Researcher: The target is NrdH-redoxin, a small redox protein from Micromonospora. The site spans its N-terminal loop, neighbouring strands and parts of two helices.

Target sequence: MTAKNLSHHDALVVYGTGWCPDVRRSRALLDRAGIAYTYVDLDEDEAATELVRRLQRGRRRIPTLLWPDGSLLVEPTDDQLRAHLNSCGDIGTRR

Starting antibody Fv, numbered sequentially along each chain: VH: QVQLQESGPGLVAPSQSLSITCTVSGFSLTGYIVNWVRQPPGKGLEWLGMITRRGDTNYNSALKSRLSISKDNSKSQVFLKMNSLHTDDTARYYCARTHYNGFAYWGQGTTLTVSS VL: DIVLTQSPASLSASVGETVTITCRASGNVDFLGAWYQQKQGKSPQLLVYYLDILADGVPSRFSGSGSGTQYSLKINSLQPEDFGSYYCQHGDPQSSTFGGGTKLEIK

The predicted pose of the binder on its target:
């Protein structure tokens, strides 16, 4: 159970399910950009599901991306995700 | 390891200005929000203001006219300025890094005494 | 601005007891409540954020609960190292406020 103690969440957390195409798409973008994140499967984590519902006023749309500063993206397009990563200085030269 | 360390003048006369520097290490200021909090001797915590990853600021409404927060990302430094000091501004001043809706990492704080 | 009223202002308890500290908010803070412990001469330490999520390294005898208008910190099986001051907090992305504090003294 991780909801009451979110150890090691000093980085981006991605909430989702493995079957969702949008989750896979956003994770692929993060992986290609070299961004570290923790993935949490909502089908296996009731406490995380409750947190996601609190963040979304009862809904649980996925993927949900939560940064340690409290900023949040819900079902972002790749352009929205890239824009957010760029504003944080997370995206740089790929060499 | 995340560290924050405040440095300031220690003693300042009334009506003068305060400048305190928060030097951070173990993380980038482009990725996290930094807050300023003070604590008068024997009293509680009072939030002063914050600076976002992008450099936007917000301040405690009661102190807003006297406060200015800025940062230099390349030097890993956040700056607090406070004008028109009173003896009531005597306190320990902290910088702290946001962790969701709370502050998980704090500096040790630096004491400011406002006295003639 | 949100005002947080903490109760009690001071509390004495024995090792092994369970204590509860309460924070009442002047407006609905949703789930954006947090709790801190501050030992004499030290910086505050985050115990709980988002009302009921324990910060990393915090013992499980601490727990948060409540709602956006009244939330609480519970300490089960009080230990000698738990004495000190406790503060509630409301924090949204761009502002914060603290309660007045609760001094917890071990009998």
């Amino acid at each position: 159970m991780t909801a009451k103690n979110l150890s090691h969440h000093d980085a981006l957390v991605v909430y989702g399910t493995g079957w969702c195409p949008d989750v896979r798409r956003s994770r692929a973008l993060l992986d290609r950009a070299g961004i570290a994140y923790t993935y949490v499967d909502l089908d296996e984590d009731e406490a995380a599901t409750e947190l996601v519902r609190r963040l979304q006023r009862g809904r649980r749309r996925i993927p949900t991306l939560l940064w340690p500063d409290g900023s949040l993206l819900v079902e972002p397009t790749d352009d929205q995700l890239r824009a957010h990563l760029n504003s944080c200085g997370d995206i740089g030269t790929r060499r | 390891q995340v560290q924050l360390q405040e440095s300031g003048p220690g003693l300042v006369a009334p009506s003068q200005s305060l400048s305190i520097t928060c030097t951070v290490s173990g993380f980038s200021l482009t990725g996290y929000i930094v807050n300023w909090v003070r604590q008068p001797p024997g009293k509680g915590l009072e939030w002063l203001g914050m600076i976002t990853r992008r450099g936007d600021t917000n301040y405690n409404s009661a102190l807003k006219s006297r406060l200015s927060i800025s940062k230099d990302n390349s030097k890993s430094q956040v700056f607090l300025k406070m004008n028109s000091l009173h003896t009531d501004d005597t306190a320990r001043y902290y910088c702290a890094r946001t962790h969701y809706n709370g502050f998980a990492y704090w500096g040790q704080g630096t004491t400011l005494t406002v006295s003639s | 601005d949100i005002v947080l009223t903490q109760s009690p202002a001071s509390l004495s308890a024995s090792v092994g007891e369970t204590v509860t500290i309460t924070c009442r908010a002047s407006g609905n803070v949703d789930f954006l409540g947090a709790w801190y412990q501050q030992k004499q001469g030290k910086s505050p330490q985050l115990l709980v954020y988002y009302l009921d999520i324990l910060a990393d390294g915090v013992p499980s005898r601490f727990s948060g609960s409540g709602s956006g208008t009244q939330y609480s910190l519970k300490i089960n099986s009080l230990q000698p190292e738990d004495f000190g001051s406790y503060y509630c907090q409301h924090g949204d992305p761009q502002s914060s406020t603290f309660g007045g504090g609760t001094k917890l003294e071990i009998k």

Modeller: All structures and binding outcomes here are computed, not measured. Each variant is compared with the best design so far, the reference.

Researcher: With heavy-chain p.Arg53Tyr, p.Asp56Asn, p.His99Tyr and p.Asn101Leu, does the variant gain or lose affinity?

Modeller: It loses a great deal of predicted affinity and has no reliable pose. In the reference, heavy-chain Arg53 forms a salt bridge with target Asp69 and a hydrogen bond with Ser71. Tyrosine lacks that charge, a plausible cause, since the other positions make little contact.

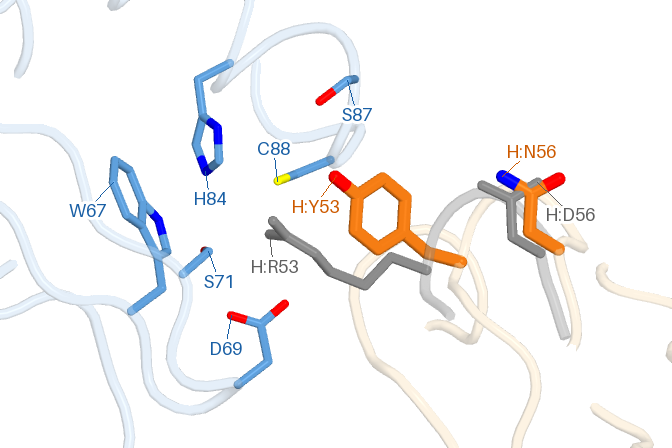
Heavy-chain p.Arg53Tyr and p.Asp56Asn overlaid on the reference pose near target Asp69 and Ser71, with old side chains gray, new ones orange and target residues blue. Dashes in these pictures mark polar contacts in a single prediction; only those that persist from model to model count as bonds in the text.

Researcher: Characterise the outcome of heavy-chain p.Ile33Asn with light-chain p.Phe31Trp.

Modeller: Predicted binding is severely impaired, and the pose is uncertain. Heavy-chain Ile33 rests against target Asp69, and light-chain Phe31 against target Arg54 and Leu55. Polar asparagine or bulkier tryptophan could spoil that fit.

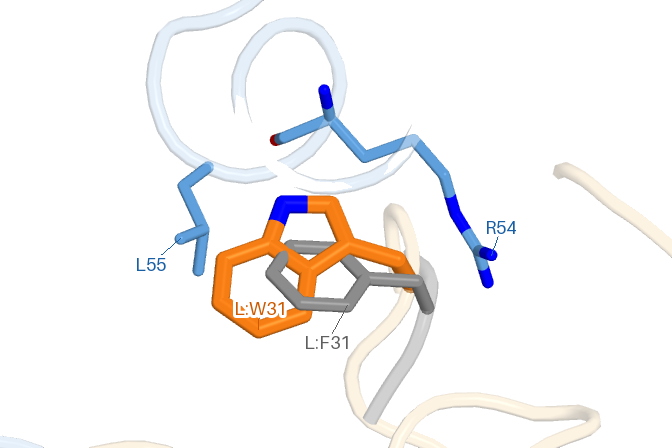
Light-chain p.Phe31Trp beside target Arg54 and Leu55.

Researcher: Do heavy-chain p.Tyr105Asn and light-chain p.Gly33Val compromise binding?

Modeller: No, they are a predicted improvement, and this becomes the reference. The contacts don't explain it: heavy-chain Tyr105 only grazes target Asp10, neither new residue makes steady contact, and light-chain Leu54 loses a backbone hydrogen bond to target Lys4.

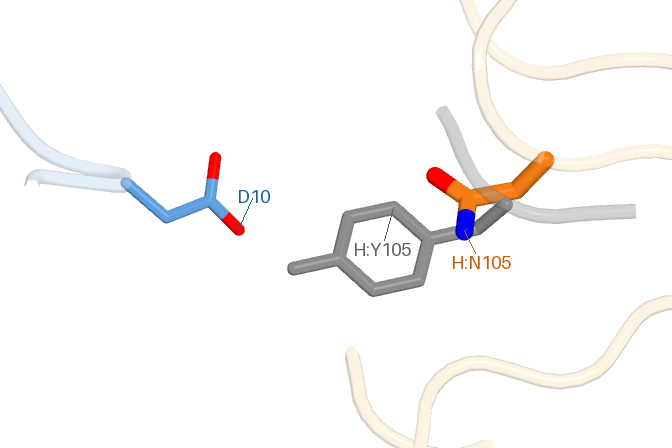
Heavy-chain p.Tyr105Asn near target Asp10.

Researcher: Is complex formation favoured by heavy-chain p.Arg53Thr with light-chain p.Phe31Asp, p.Tyr49Leu and p.Ile53Gly?

Modeller: It is strongly disfavoured in the prediction, which settles on no pose. Threonine cannot replace the salt bridge to target Asp69. The light chain also gives up side chains that cover target Leu55 and Leu6, so several losses may combine.

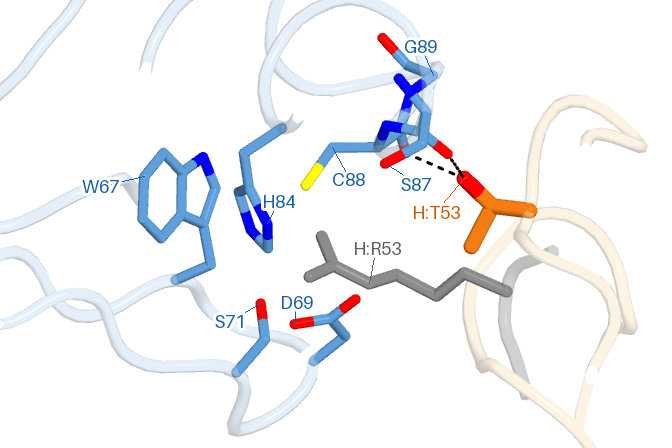
Heavy-chain p.Arg53Thr near target Asp69, Ser71 and His84.

Researcher: Does affinity rise or fall with heavy-chain p.Gly31Ala and light-chain p.Tyr49Asp, p.Leu54Ile and p.Asp56Leu?

Modeller: Predicted affinity falls steeply, with no dependable pose. Only light-chain Tyr49 has substantial contacts, lying against target Leu6 and hydrogen-bonding to its backbone. A short, charged aspartate probably suits that hydrophobic neighbour poorly.

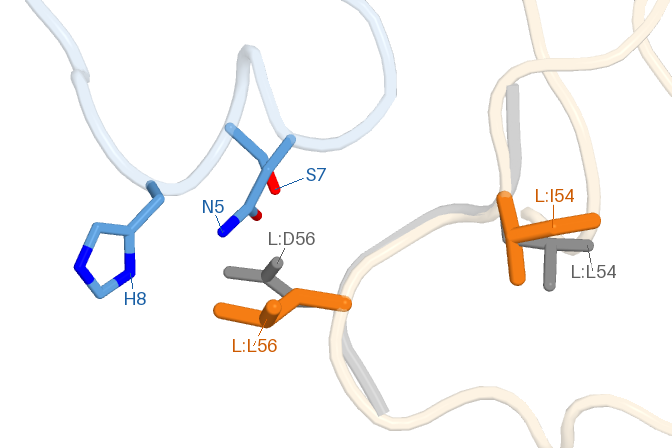
Light-chain p.Asp56Leu and p.Leu54Ile overlaid on the reference pose near target Asn5, Ser7 and His8.

Researcher: Describe binding with heavy-chain p.His99Phe and light-chain p.Asp30His, p.Tyr49Glu and p.Asp56Asn.

Modeller: It is predicted to be much weaker, with the placement unresolved. Again an acid replaces the ring beside target Leu6. The other positions contact the target lightly at most, making light-chain Tyr49 the likeliest loss.

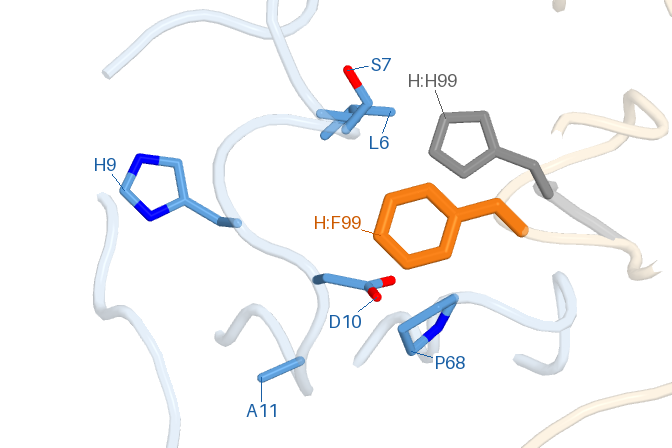
Heavy-chain p.His99Phe overlaid on the reference pose near target Asp10 and Pro68.

Researcher: Is binding compromised by heavy-chain p.Asn101His and p.Asn105Tyr?

Modeller: Yes, the prediction is worse. The restored tyrosine leans on target Asp10, histidine finds no steady partner, and light-chain Asp52 gains a salt bridge to target Lys4. However, heavy-chain Arg53 loses a hydrogen bond to target His84, and packing on target Asp69 and Leu6 diminishes, which may outweigh the gains.

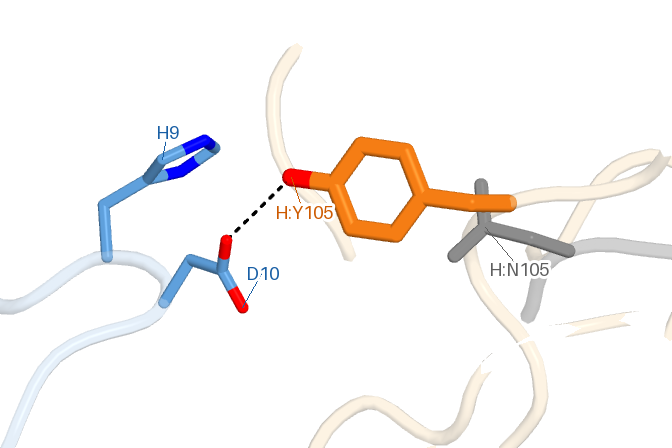
Heavy-chain p.Asn105Tyr beside target His9 and Asp10.

Researcher: Do heavy-chain p.Thr30Val, p.Ile33Arg and p.Arg53His with light-chain p.Phe31Met favour the complex?

Modeller: They disfavour it in the model. Heavy-chain Arg33 takes over the salt bridge to target Asp69, while heavy-chain His53 engages target Ser87 instead. Light-chain Met31 keeps target Arg54 but not Leu55. Heavy-chain Tyr32 and Arg97 both release target Asp10, so pairing with one aspartate seems insufficient.

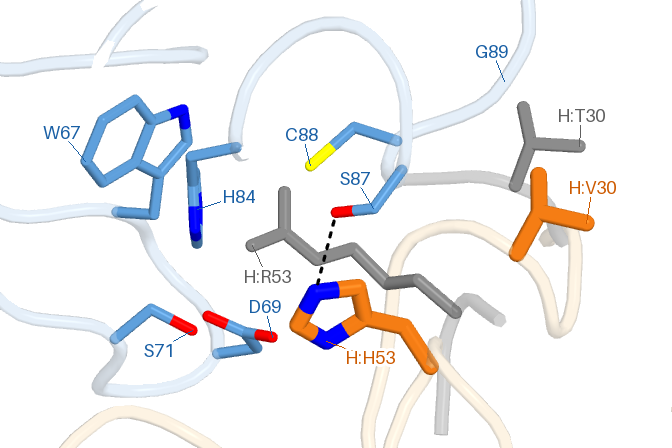
Heavy-chain p.Arg53His and p.Thr30Val near target Asp69, Ser87 and Cys88.

Researcher: Is affinity gained or lost with heavy-chain p.Ser28Asp, p.Ile33Val and p.Tyr100Asp plus light-chain p.Tyr49Asp?

Modeller: Much is lost, by prediction, and no convincing pose emerges. Heavy-chain Tyr100 covers target Leu6, Leu66 and Pro68. Aspartate removes that ring and brings negative charge towards an already acidic site, probably compounding the loss of light-chain Tyr49.

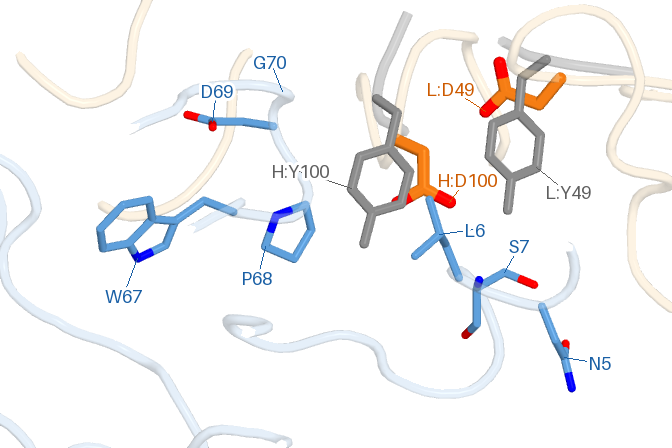
Heavy-chain p.Tyr100Asp and light-chain p.Tyr49Asp overlaid on the reference pose near target Leu6 and Pro68.

Researcher: Characterise heavy-chain p.Arg97Lys and p.His99Gln with light-chain p.Phe31Val and p.Pro93Asp.

Modeller: Modelled binding is badly impaired, leaving the pose in doubt. Lysine keeps the charge that pairs with target Asp10 but lacks arginine's broad hydrogen-bonding head. Valine offers target Leu55 less surface, and the new aspartate, by target Gly70, might repel Asp69.

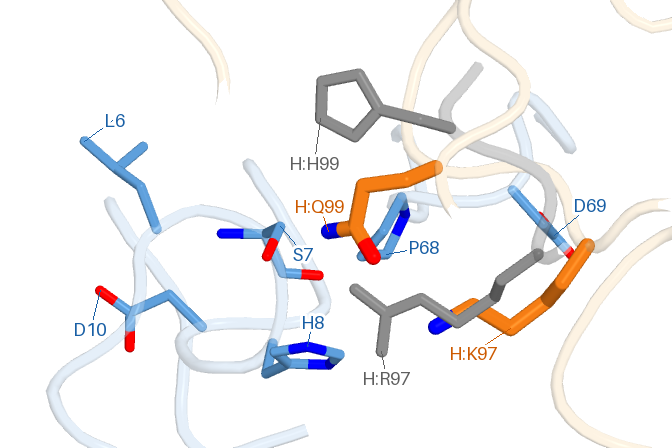
Heavy-chain p.His99Gln and p.Arg97Lys near target Asp10 and Pro68.

Researcher: Do heavy-chain p.Ala104Lys and p.Asn105Tyr with light-chain p.Ala55Ile and p.Pro93Leu compromise binding?

Modeller: No, predicted binding improves, and all four enter the reference. Light-chain Leu93 spreads over target Asp69, Gly70 and Ser71, where proline reaches only Gly70. Heavy-chain Tyr105 now hydrogen-bonds to target Asp10, and the lysine brushes that acid. The isoleucine skims target His8. Heavy-chain Tyr100 gains a hydrogen bond to the backbone of target His9, though light-chain Tyr49 stops packing against target Leu6. Broader coverage may explain the gain, but no mutation is isolated, and the same tyrosine appears in an earlier, weaker variant.

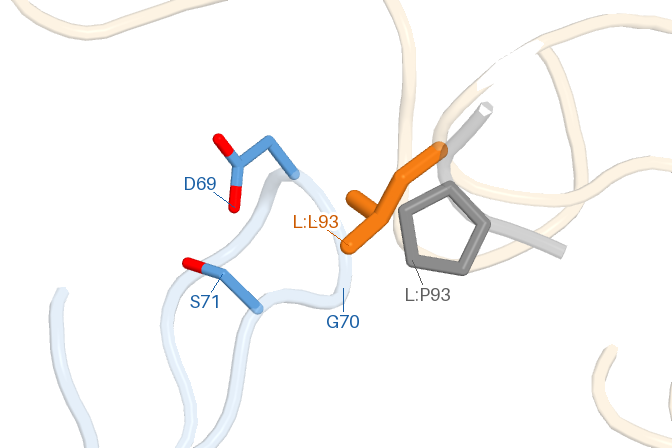
Light-chain p.Pro93Leu beside target Asp69, Gly70 and Ser71.

Researcher: Is the complex favoured or disfavoured by heavy-chain p.Tyr32Gly, p.Ile33Val and p.Tyr100Leu with light-chain p.Ile53Leu?

Modeller: Heavily disfavoured, the model suggests, with no trustworthy pose. Both tyrosines contact target Pro68 and hydrogen-bond to the target backbone, at Asp10 and His9 respectively. Glycine and leucine supply neither ring nor hydroxyl, so hydrophobicity alone may not suffice.

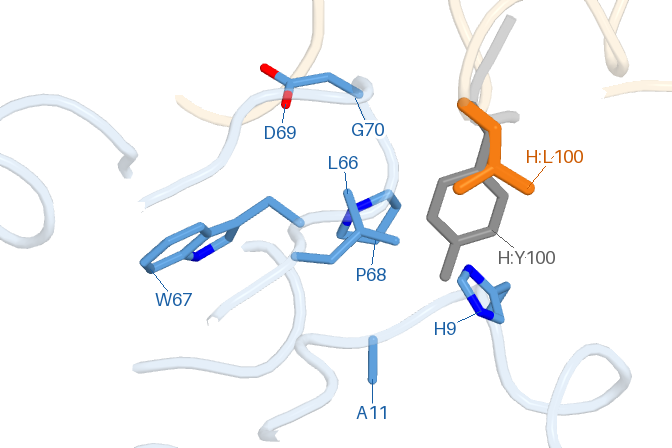
Heavy-chain p.Tyr100Leu near target His9, Leu66 and Pro68.

Researcher: Do heavy-chain p.Thr30Val, p.Arg97Lys and p.Tyr105Trp with light-chain p.Phe31Val raise or lower affinity?

Modeller: They sharply lower predicted affinity, and the pose is unclear. Both side chains gripping target Asp10 change, with tryptophan lacking tyrosine's hydroxyl. Valine again removes the ring from target Arg54 and Leu55. Either site could be responsible.

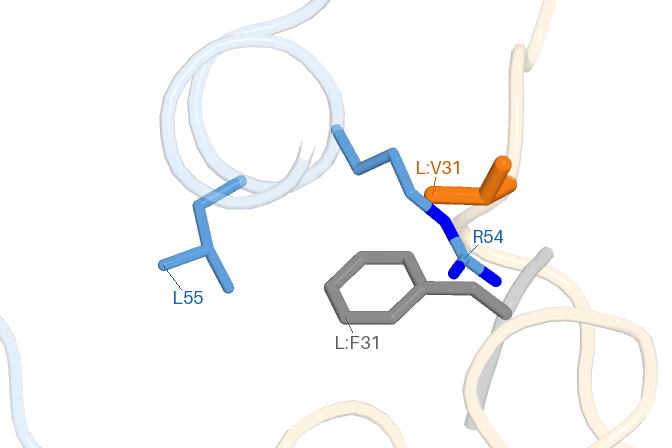
Light-chain p.Phe31Val beside target Arg54 and Leu55.

Researcher: How does binding fare with heavy-chain p.Arg53Val, p.Arg54Gly and p.Lys104Arg plus light-chain p.Phe31Val?

Modeller: Far worse in the prediction, without a credible pose. Heavy-chain Arg53 engages target Asp69, Ser71, His84 and Cys88, and heavy-chain Arg54 rests on target Ser87. Valine and glycine probably reach little of this, and light-chain Phe31 is gone too.

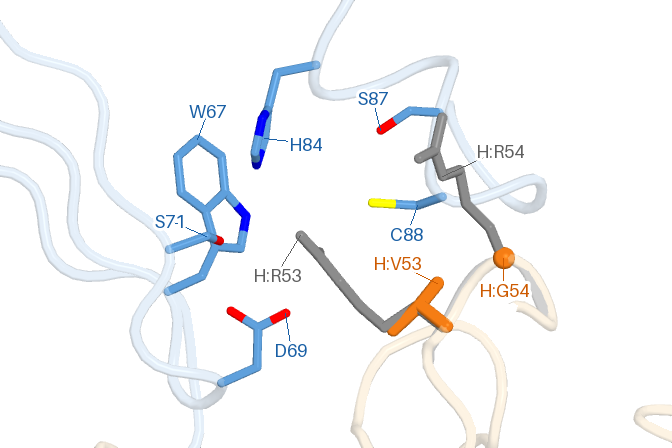
Heavy-chain p.Arg53Val and p.Arg54Gly overlaid on the reference pose near target Asp69, His84 and Ser87.

Researcher: Does heavy-chain p.Arg53Thr with light-chain p.Asp56Asn compromise binding?

Modeller: Yes, greatly, as modelled, and the placement is uncertain. The light-chain mutation keeps a similar shape beside target His8 but removes a charge. Short, neutral threonine seems the larger loss: every variant replacing heavy-chain Arg53 does worse, though none changes it alone.

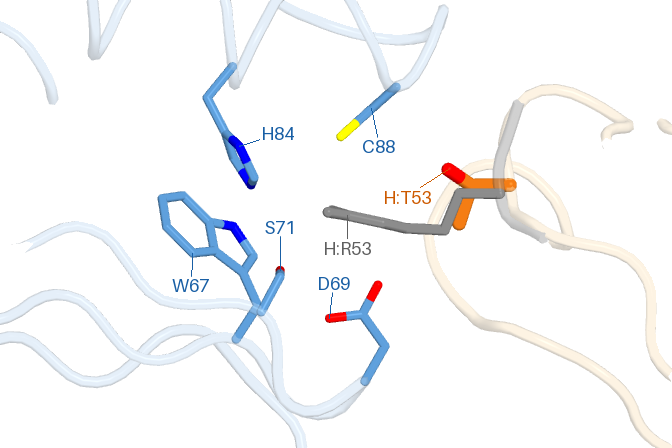
Heavy-chain p.Arg53Thr overlaid on the reference pose near target Asp69, Ser71 and His84.

Researcher: Which design is best overall?

Modeller: The one carrying heavy-chain p.Ala104Lys and light-chain p.Gly33Val, p.Ala55Ile and p.Pro93Leu, with heavy-chain Tyr105 restored. Its predicted binding is far better than the start's, with moderate confidence in the interface.

Final sequence: VH: QVQLQESGPGLVAPSQSLSITCTVSGFSLTGYIVNWVRQPPGKGLEWLGMITRRGDTNYNSALKSRLSISKDNSKSQVFLKMNSLHTDDTARYYCARTHYNGFKYWGQGTTLTVSS VL: DIVLTQSPASLSASVGETVTITCRASGNVDFLVAWYQQKQGKSPQLLVYYLDILIDGVPSRFSGSGSGTQYSLKINSLQPEDFGSYYCQHGDLQSSTFGGGTKLEIK

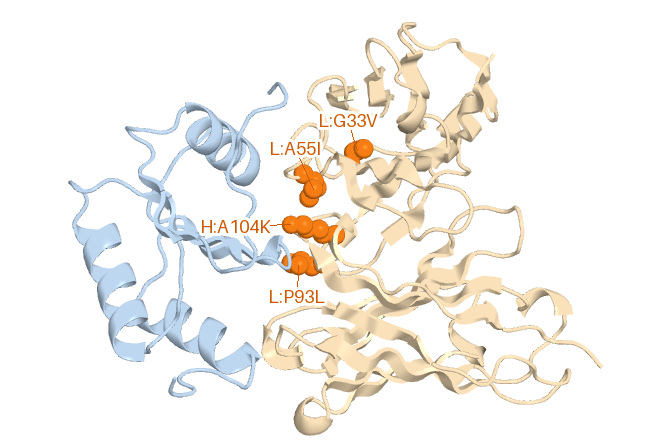
The final complex, with the target pale blue, the binder pale orange and side chains differing from the start as orange spheres.

Researcher: What does this target want from a binder?

Modeller: The predictions favour arginines at heavy-chain 53 and 97, pairing with target Asp69 and Asp10, and tyrosines at heavy-chain 32 and 100, covering target Pro68 and hydrogen-bonding to the nearby backbone. Heavy-chain Tyr105 can add a bond to target Asp10. They also favour hydrophobic packing: heavy-chain Ile33 and light-chain Leu93 around target Asp69, light-chain Phe31 on target Arg54 and Leu55, and light-chain Ile53 on target Leu6 and Leu51.

They argue against shortening those arginines, replacing light-chain Phe31, or putting acids at light-chain 49 or heavy-chain 100. Because mutations always come in groups, each preference remains an inference.